# Design review: a minibinder against YfiY

The target was YfiY, a putative siderophore-binding lipoprotein, and the sequence used may represent one domain of it. Its site was built mostly from loops and mixed aromatic side chains with acidic and basic ones.

Target sequence: MLRSLTLAVLSLSAAAAVAQDYPLTVEHAFGQTTLDARPERIASVGWANHEVPLALGVVPVGFAMANWGDDDGDGLLPWVTARLDELDAETPVLFDEGDGVDFEAVAATDPDVILAAYSGISRTDYETLSQIAPVIAYPEAAWTTTWREMIRQNALGIGMAEEGDQLIETLEARIDDAVAEHPELKGETGMFVTHLDPRDLSTIGFYASADQRVQFLQDLGMAIPQAVRTASEAGHYSGRISAERVDLFDDVDVVVTYGDRARLDEMKENPLIAQFPAIARDAVVLLGNDSIGTAANPTPLSLGYVLDDYLQMLSTAAAK

Starting binder, 63 residues: MKEKIKKWLRNQVRNNPQTAHISEETIDEFADILSGIFPEDEVDEHPKEIRKEFRKLLKEYFR

Predicted starting complex, target first:
Amino acid sequence: MLRSLTLAVLSLSAAAAVAQDYPLTVEHAFGQTTLDARPERIASVGWANHEVPLALGVVPVGFAMANWGDDDGDGLLPWVTARLDELDAETPVLFDEGDGVDFEAVAATDPDVILAAYSGISRTDYETLSQIAPVIAYPEAAWTTTWREMIRQNALGIGMAEEGDQLIETLEARIDDAVAEHPELKGETGMFVTHLDPRDLSTIGFYASADQRVQFLQDLGMAIPQAVRTASEAGHYSGRISAERVDLFDDVDVVVTYGDRARLDEMKENPLIAQFPAIARDAVVLLGNDSIGTAANPTPLSLGYVLDDYLQMLSTAAAK
Amino acid sequence: MKEKIKKWLRNQVRNNPQTAHISEETIDEFADILSGIFPEDEVDEHPKEIRKEFRKLLKEYFR
């Protein structure tokens, strides 16, 4: 599905580069990584870290293949393919992470730096990768890195910190412009239900503000309802509430969740789920294992690809 | 019997941001299903077949 975006929106003007002083130290959850010089050969592991050098016009020597949202099976998400085409680049080596980090495949690319700012790497993984090249790990914890932090951390790790800051500003302006087209969403509350589990509908699980899916809803001008706020203030990544307490969701205007129409209709036969007011109104955005569903967890290149369509889906749900 | 499959599943879940939230309870249920298909030692010997079945479980989980 290649019809929705001109890549000109994702193109960046390189500002005049500000040379970074070396050695450069990058802080992260495992300690610090020191780079002796600007890296030339960039590899990435985990999710979407390669999108940062690509957004900044640098083609990695290898990166992890997509294992989600890749309907055509070539290991590339549509916005990555589009960016490689814009750069007139061939597809680099793709790492299969089906069994975790493929250390041998990474080593074979002979990288100068390994980007892992959005990843699930363990300390053992970090230490093993560090024997290959300096590793730019996540700032705080596995899978908690926001798209802004992905840009800051990875751009710093490739010696392009100022260009990374400019990229963040460009993407924030793009978001603001798109949001301005949807004033009806301002102040509407959004709740991202992790999944209505067909095997156990006794609880409703949802993401909290530490998850970047929820942060993205807030970037799009939506408010968070009380249940999400309570879980977020308690420091939780997610929350679960008994389906017998769906009265706690009276202030939810829009539900976002994974699933299709048939599954949602089946689940609405449950008397407790049927009393969830937003679900009863059909104020639901249904996300699939496709490009829009994948990009609801935003990344540097996916934002421009998904923004208009996601806002329209949210606006449609909010009108119910 | 299913402990090796369960350890493998936990690693798969934790290596993808779309699945990282999946609970240990759901992992245990997936392990029961996969243990009915694969002998406990085949995790290391048939990685593509196990990944294919796991992706089917994920597709149904997220439908």

All structures and binding effects here were computed, and none is an experimental finding. Each candidate carried several binder substitutions and was compared with the baseline, the best design up to that point.

## 1. Gln12→Met/Gln18→Phe

The takeaway for Gln12→Met/Gln18→Phe was a large gain in predicted binding. In the binder's loop, Gln18 had touched the target's Trp68 and hydrogen-bonded to its Arg213 and Tyr258. Phe18 instead nestled among target residues Trp47, Trp68, Tyr258, Thr294 and Asn297, a ring-lined pocket that plausibly suited an aromatic side chain. In helix 1, Met12 traded a hydrogen bond to the target's Gly98 backbone for packing against Gly98 and Asp99. Both substitutions entered the baseline.

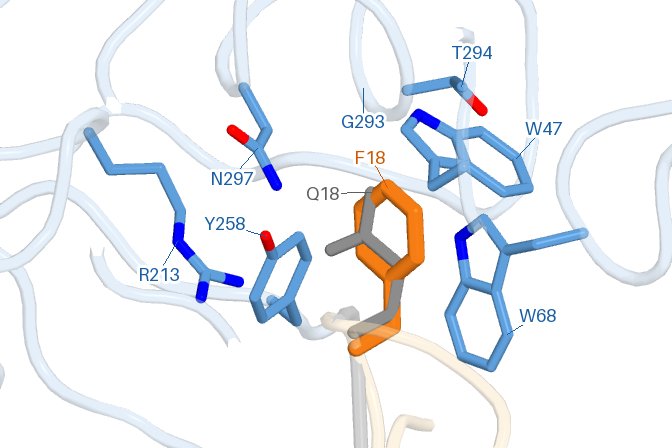
Gln18→Phe among target Trp47, Trp68, Arg213 and Tyr258, with the old side chain gray, the new one orange and target residues blue. The close-ups each come from a single predicted structure, whose polar contacts are dashed; the text counts only contacts that most of the models share.

## 2. Arg51→Leu/Arg63→Tyr

The Arg51→Leu/Arg63→Tyr candidate was predicted to be about as able to bind as the baseline. Leu51, in helix 4, gave up a salt bridge to the target's Asp96. At the C-terminus, Tyr63 lost its bonds to target Asp260 but escaped the like charge of Arg263 and lay against Gly259, Gly288 and Asn289. The binder's Glu60 also lost its salt bridge to target Arg263. Gains and losses may have cancelled, and the baseline stayed unchanged.

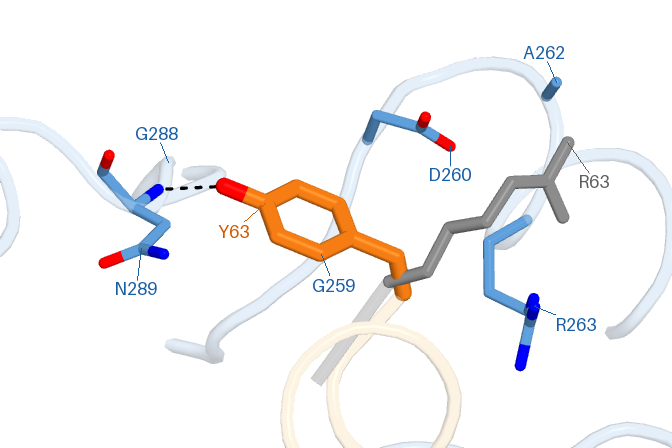
Arg63→Tyr near target Gly259, Asp260, Arg263 and Asn289.

## 3. Trp8→Leu/Asn11→Arg/Phe62→Tyr

The binder bearing Trp8→Leu/Asn11→Arg/Phe62→Tyr outperformed the baseline in the predictions. In helix 1, Leu8 only grazed the target's Asp99, as Trp8 had, and Arg11 kept the hydrogen bond to that residue's backbone. A positive charge may have suited this acidic loop. In helix 4, Tyr62 still packed against target Trp68, His195 and Tyr258 but lost a backbone bond to Gly259. The contacts did not clearly explain the gain. All three were carried forward.

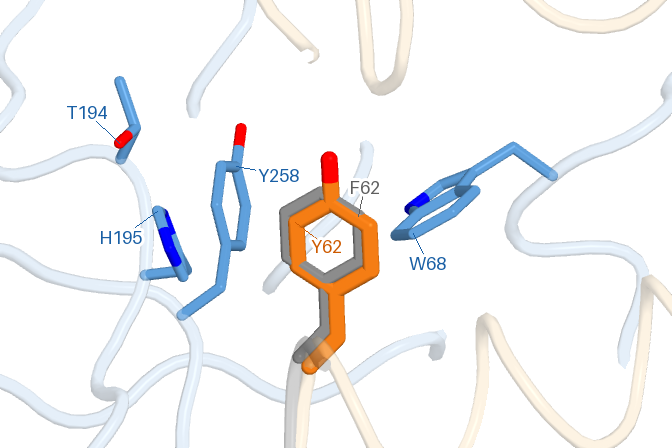
Phe62→Tyr beside target Trp68, His195 and Tyr258.

## 4. Asn16→Tyr/His21→Asn/Tyr61→Gln

Asn16→Tyr/His21→Asn/Tyr61→Gln appeared to impair predicted binding severely. In the binder's loop, Tyr16 added contacts with target Trp47, Glu97 and Gly98, while Asn21 largely lost the hold His21 had on Thr194, Tyr207 and Tyr237. In helix 4, Gln61 hydrogen-bonded to target Arg199 instead of His195. The extra contacts evidently did not ensure a better design, and the candidate was dropped.

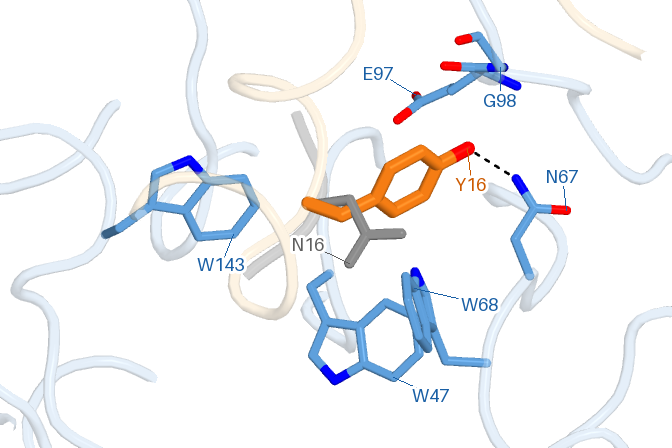
Asn16→Tyr with target Trp47, Asn67, Glu97 and Gly98.

## 5. His21→Ala/Phe54→Tyr

Against the target, the modelled His21→Ala/Phe54→Tyr candidate performed better than the baseline. Ala21 replaced histidine's hydrogen bonds to target Tyr207 and Tyr237 with simple packing on Tyr207, and the binder's Thr19 settled against target Trp68. A methyl group may have let the loop seat more comfortably. Position 54, in helix 4, made no lasting target contact before or after, though an indirect effect remained possible. Both substitutions joined the baseline.

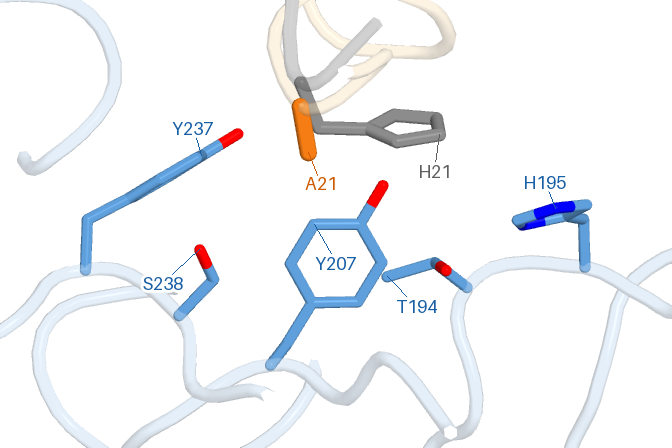
His21→Ala near target Thr194, Tyr207 and Tyr237.

## 6. Leu8→Trp/Met12→Gln/Ala21→Gly

In the Leu8→Trp/Met12→Gln/Ala21→Gly candidate, computed binding was much weaker than in the baseline. Trp8 remained peripheral, and Gln12 exchanged packing for hydrogen bonds to target Gly98 and Asp99. Gly21 lost contact with target Tyr207 and may have loosened the loop. The binder's Tyr61 and Tyr62 also lost interactions with target His195. Nothing was kept.

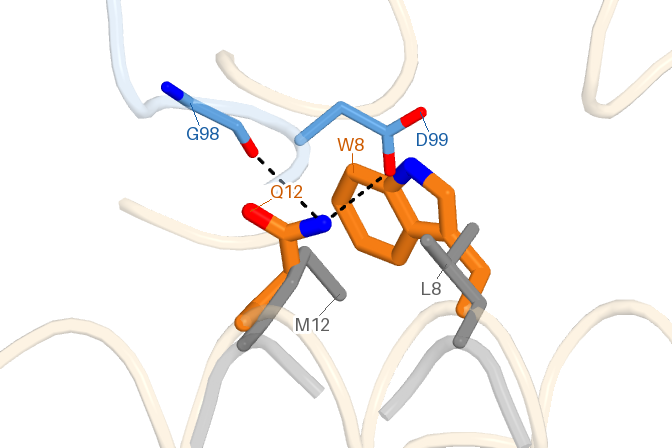
Met12→Gln and Leu8→Trp beside target Gly98 and Asp99.

## 7. Ser23→Asn/Tyr61→Ala

For Ser23→Asn/Tyr61→Ala, the takeaway was a steep fall in predicted binding. Loop position 23 only brushed the target's Arg240 in either form. Ala61 lost both the packing and the hydrogen bond to target His195, and the binder's Tyr62 came away from target Trp68 and Tyr258. Removing the ring probably unseated the end of helix 4. The baseline stood.

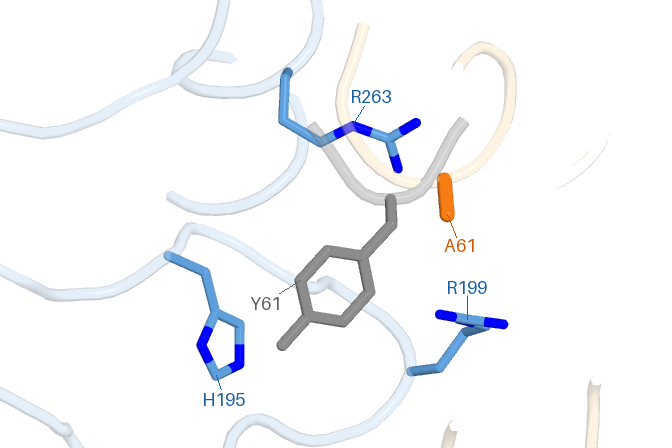
Tyr61→Ala near target His195, Arg199 and Arg263.

## 8. Pro17→Tyr/Arg51→Lys

Pro17→Tyr/Arg51→Lys was predicted to leave the binder far less able to bind. The complex could not be modelled reliably, so the new contacts were unknown. Pro17 had fitted against target Trp47, Tyr118 and Trp143, with its backbone bonded to Arg213. Lys51 preserved the positive charge that had paired with target Asp96, making the loss of the compact, rigid proline the likelier cause. Neither was adopted.

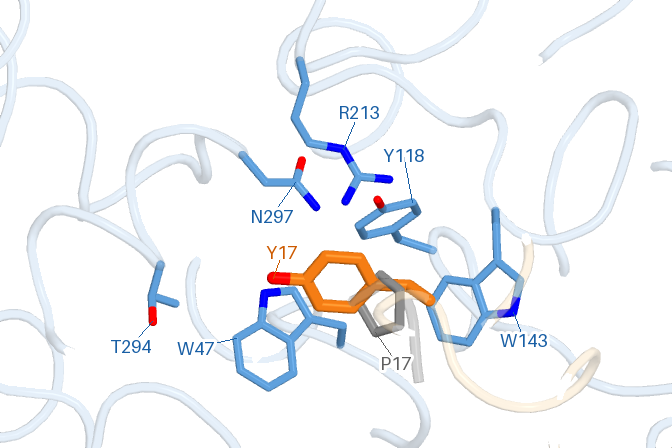
Pro17→Tyr with target Trp47, Tyr118, Trp143 and Arg213.

## 9. Arg11→Ser/Met12→Ile/Arg63→Asp

The binder bearing Arg11→Ser/Met12→Ile/Arg63→Asp fell far short of the baseline in the predictions. Ser11 kept the bond to the target's Asp99 backbone but lost arginine's packing on Asp99 and Gly100, while Ile12 still touched Asp99. Asp63 lost the backbone bond to target Asp260 and brought a negative charge close to it, probably an unfavorable pairing. The candidate was set aside.

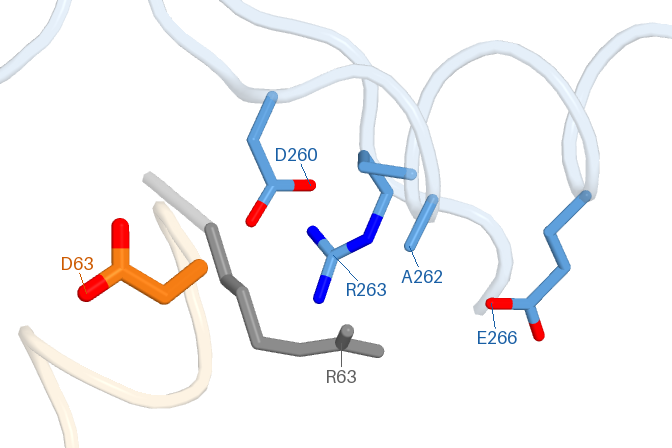
Arg63→Asp near target Asp260 and Arg263.

## 10. Phe18→Leu/Ala20→Leu

Phe18→Leu/Ala20→Leu appeared to weaken predicted binding sharply. Leu18 stayed in the pocket but no longer reached the target's Tyr258, suggesting that a nonpolar side chain without a ring filled it less well. In the same loop, Leu20 touched target Trp143 as alanine had, adding bulk without a new partner. Neither was retained.

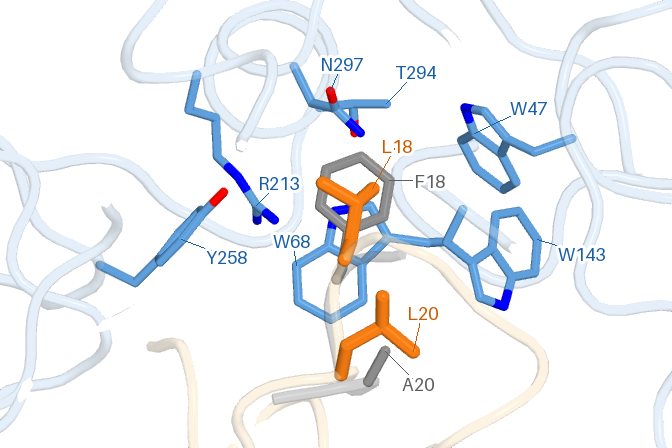
Phe18→Leu and Ala20→Leu with target Trp47, Trp68, Trp143 and Tyr258.

## 11. Met12→Ser/Glu60→Gln

Against the target, the modelled Met12→Ser/Glu60→Gln candidate did worse than the baseline. Ser12 swapped packing on target Asp99 for a hydrogen bond to the Gly98 backbone, echoing glutamine at this position. In helix 4, neutral Gln60 kept its backbone bond to target Arg263 but lost the salt bridge. Either could have been responsible, and the baseline held.

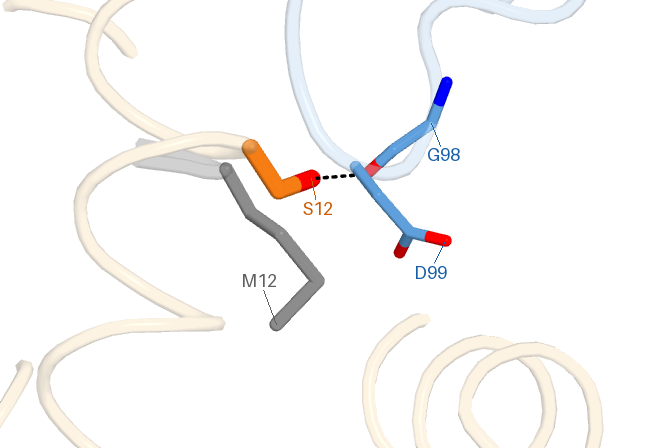
Met12→Ser beside target Gly98 and Asp99.

## 12. Arg51→Leu/Tyr61→Trp

In the Arg51→Leu/Tyr61→Trp candidate, computed binding was weaker than in the baseline. Leu51 again lost the salt bridge to target Asp96, while Trp61 preserved both kinds of contact with target His195. Leu51 had been tolerated alongside Tyr63 in candidate 2, so the contacts could not settle whether the missing charge or the larger ring was at fault. Both were discarded.

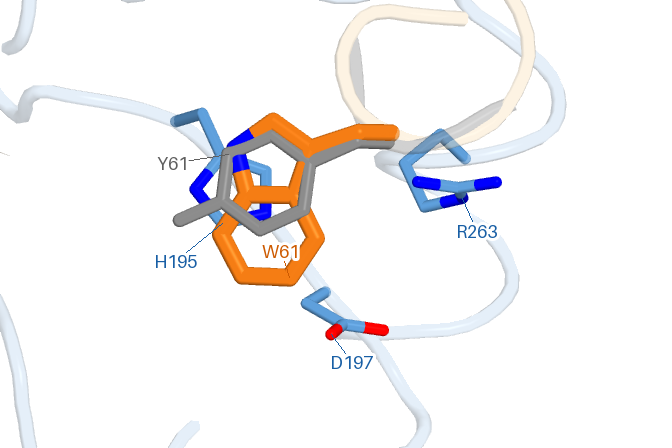
Tyr61→Trp near target His195, Asp197 and Arg263.

## 13. Asn15→Tyr/Phe18→His/Arg63→His

The takeaway for Asn15→Tyr/Phe18→His/Arg63→His was a decline in predicted binding. In helix 1, Tyr15 turned glancing contacts into packing on target Gly100, Gly120 and Asp125, with a hydrogen bond to the last. His18, however, reached only target Trp47 and Trp68, perhaps being too small and polar for the pocket. His63 lost the backbone bond to target Asp260. The baseline remained.

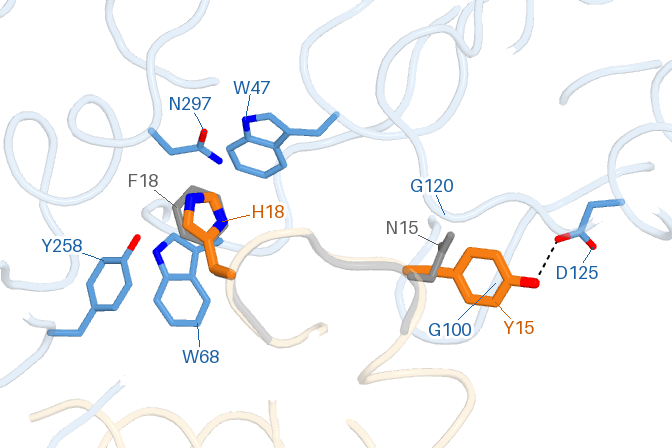
Phe18→His and Asn15→Tyr with target Trp47, Trp68, Gly120 and Asp125.

## 14. Pro17→Glu/Glu60→Asp/Arg63→Lys

The Pro17→Glu/Glu60→Asp/Arg63→Lys candidate was predicted to be much less able to bind. No dependable binding arrangement emerged. Asp60 and Lys63 conserved their charges, whereas Glu17 introduced a flexible acid where proline had met the target's aromatic rings. Together with candidate 8, this pointed to a need for proline, although neither changed it alone. The candidate was rejected.

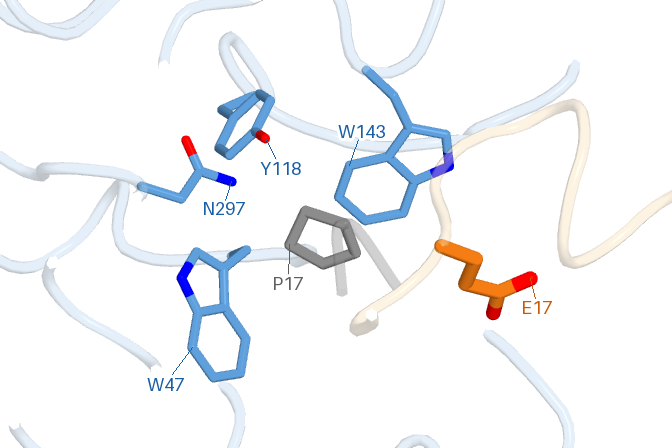
Pro17→Glu with target Trp47, Tyr118 and Trp143.

## 15. Phe18→Thr/Arg63→Val

The binder bearing Phe18→Thr/Arg63→Val trailed the baseline by a wide margin in the predictions. Thr18 touched target Trp68 and Tyr258 but lost Trp47, Thr294 and Asn297, probably leaving the pocket underfilled. Val63 rested on target Gly259 without the backbone bond to Asp260. Neither was carried forward.

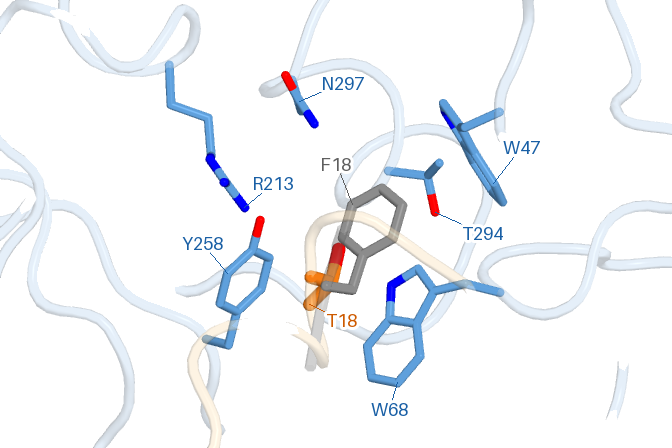
Phe18→Thr among target Trp47, Trp68, Tyr258 and Asn297.

## 16. Tyr61→Phe/Arg63→Gln

Tyr61→Phe/Arg63→Gln appeared to reduce predicted binding. Phe61 packed against target His195 and Asp197 but, lacking a hydroxyl, lost the hydrogen bond to His195. Gln63 kept the backbone bond to target Asp260, while the binder's Glu60 lost its salt bridge to target Arg263. Either loss may have contributed, and the baseline was kept.

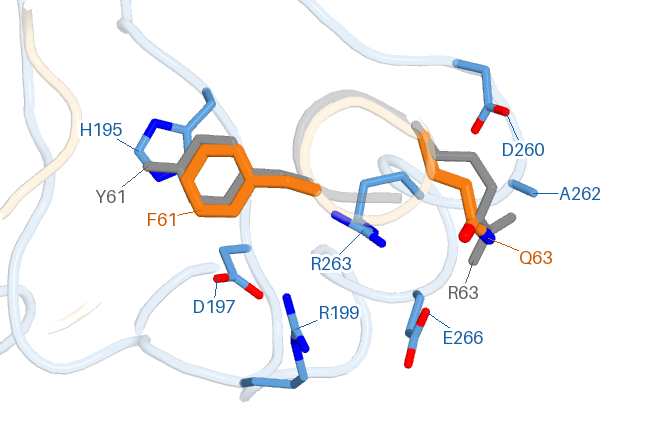
Tyr61→Phe and Arg63→Gln near target His195, Asp197, Asp260 and Arg263.

## The resulting design

Candidate 5 was the best overall, with a confidently modelled interface and far better predicted binding than the starting binder. It carried Trp8→Leu/Asn11→Arg/Gln12→Met/Gln18→Phe/His21→Ala/Phe54→Tyr/Phe62→Tyr.

Final sequence: MKEKIKKLLRRMVRNNPFTAAISEETIDEFADILSGIFPEDEVDEHPKEIRKEYRKLLKEYYR

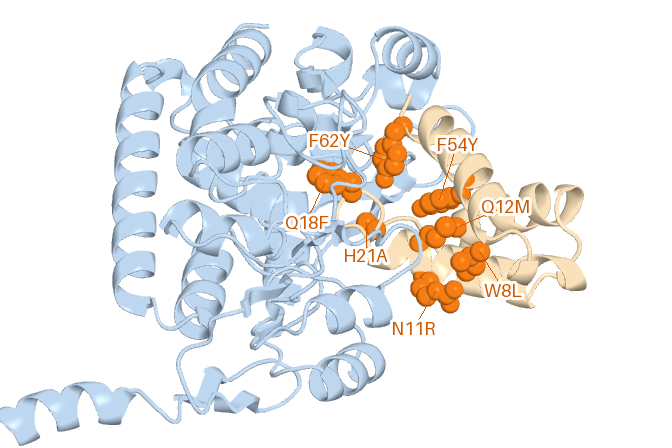
The final complex, with the target pale blue, the binder pale orange and side chains that differ from the start as orange spheres.

## What the target wants from a binder

No substitution was tested alone, so these preferences remained inferences. The predictions most clearly favored a binder loop with rigid Pro17 against target Trp47, Tyr118 and Trp143, followed by Phe18 filling the pocket around Trp47, Trp68 and Tyr258. Small alanines suited binder positions 20 and 21, against target Trp143 and Tyr207.

On either side, the predictions favored Arg11 and Met12 in helix 1 along the target's Asp99 loop, and the tyrosines at 61 and 62 in helix 4 against target His195, with Tyr61 supplying both a ring and a hydrogen bond. The binder's Arg51 and Glu60 complemented target Asp96 and Arg263, although candidate 2 lost both salt bridges with no apparent net cost. Binder position 63 accommodated arginine or, in that candidate, tyrosine.

The predictions argued against replacing the binder's Pro17, putting smaller or more polar residues at 18, using glycine at 21, placing glutamine or serine at 12, removing the ring at 61, or setting an acid at 63 beside the target's Asp260.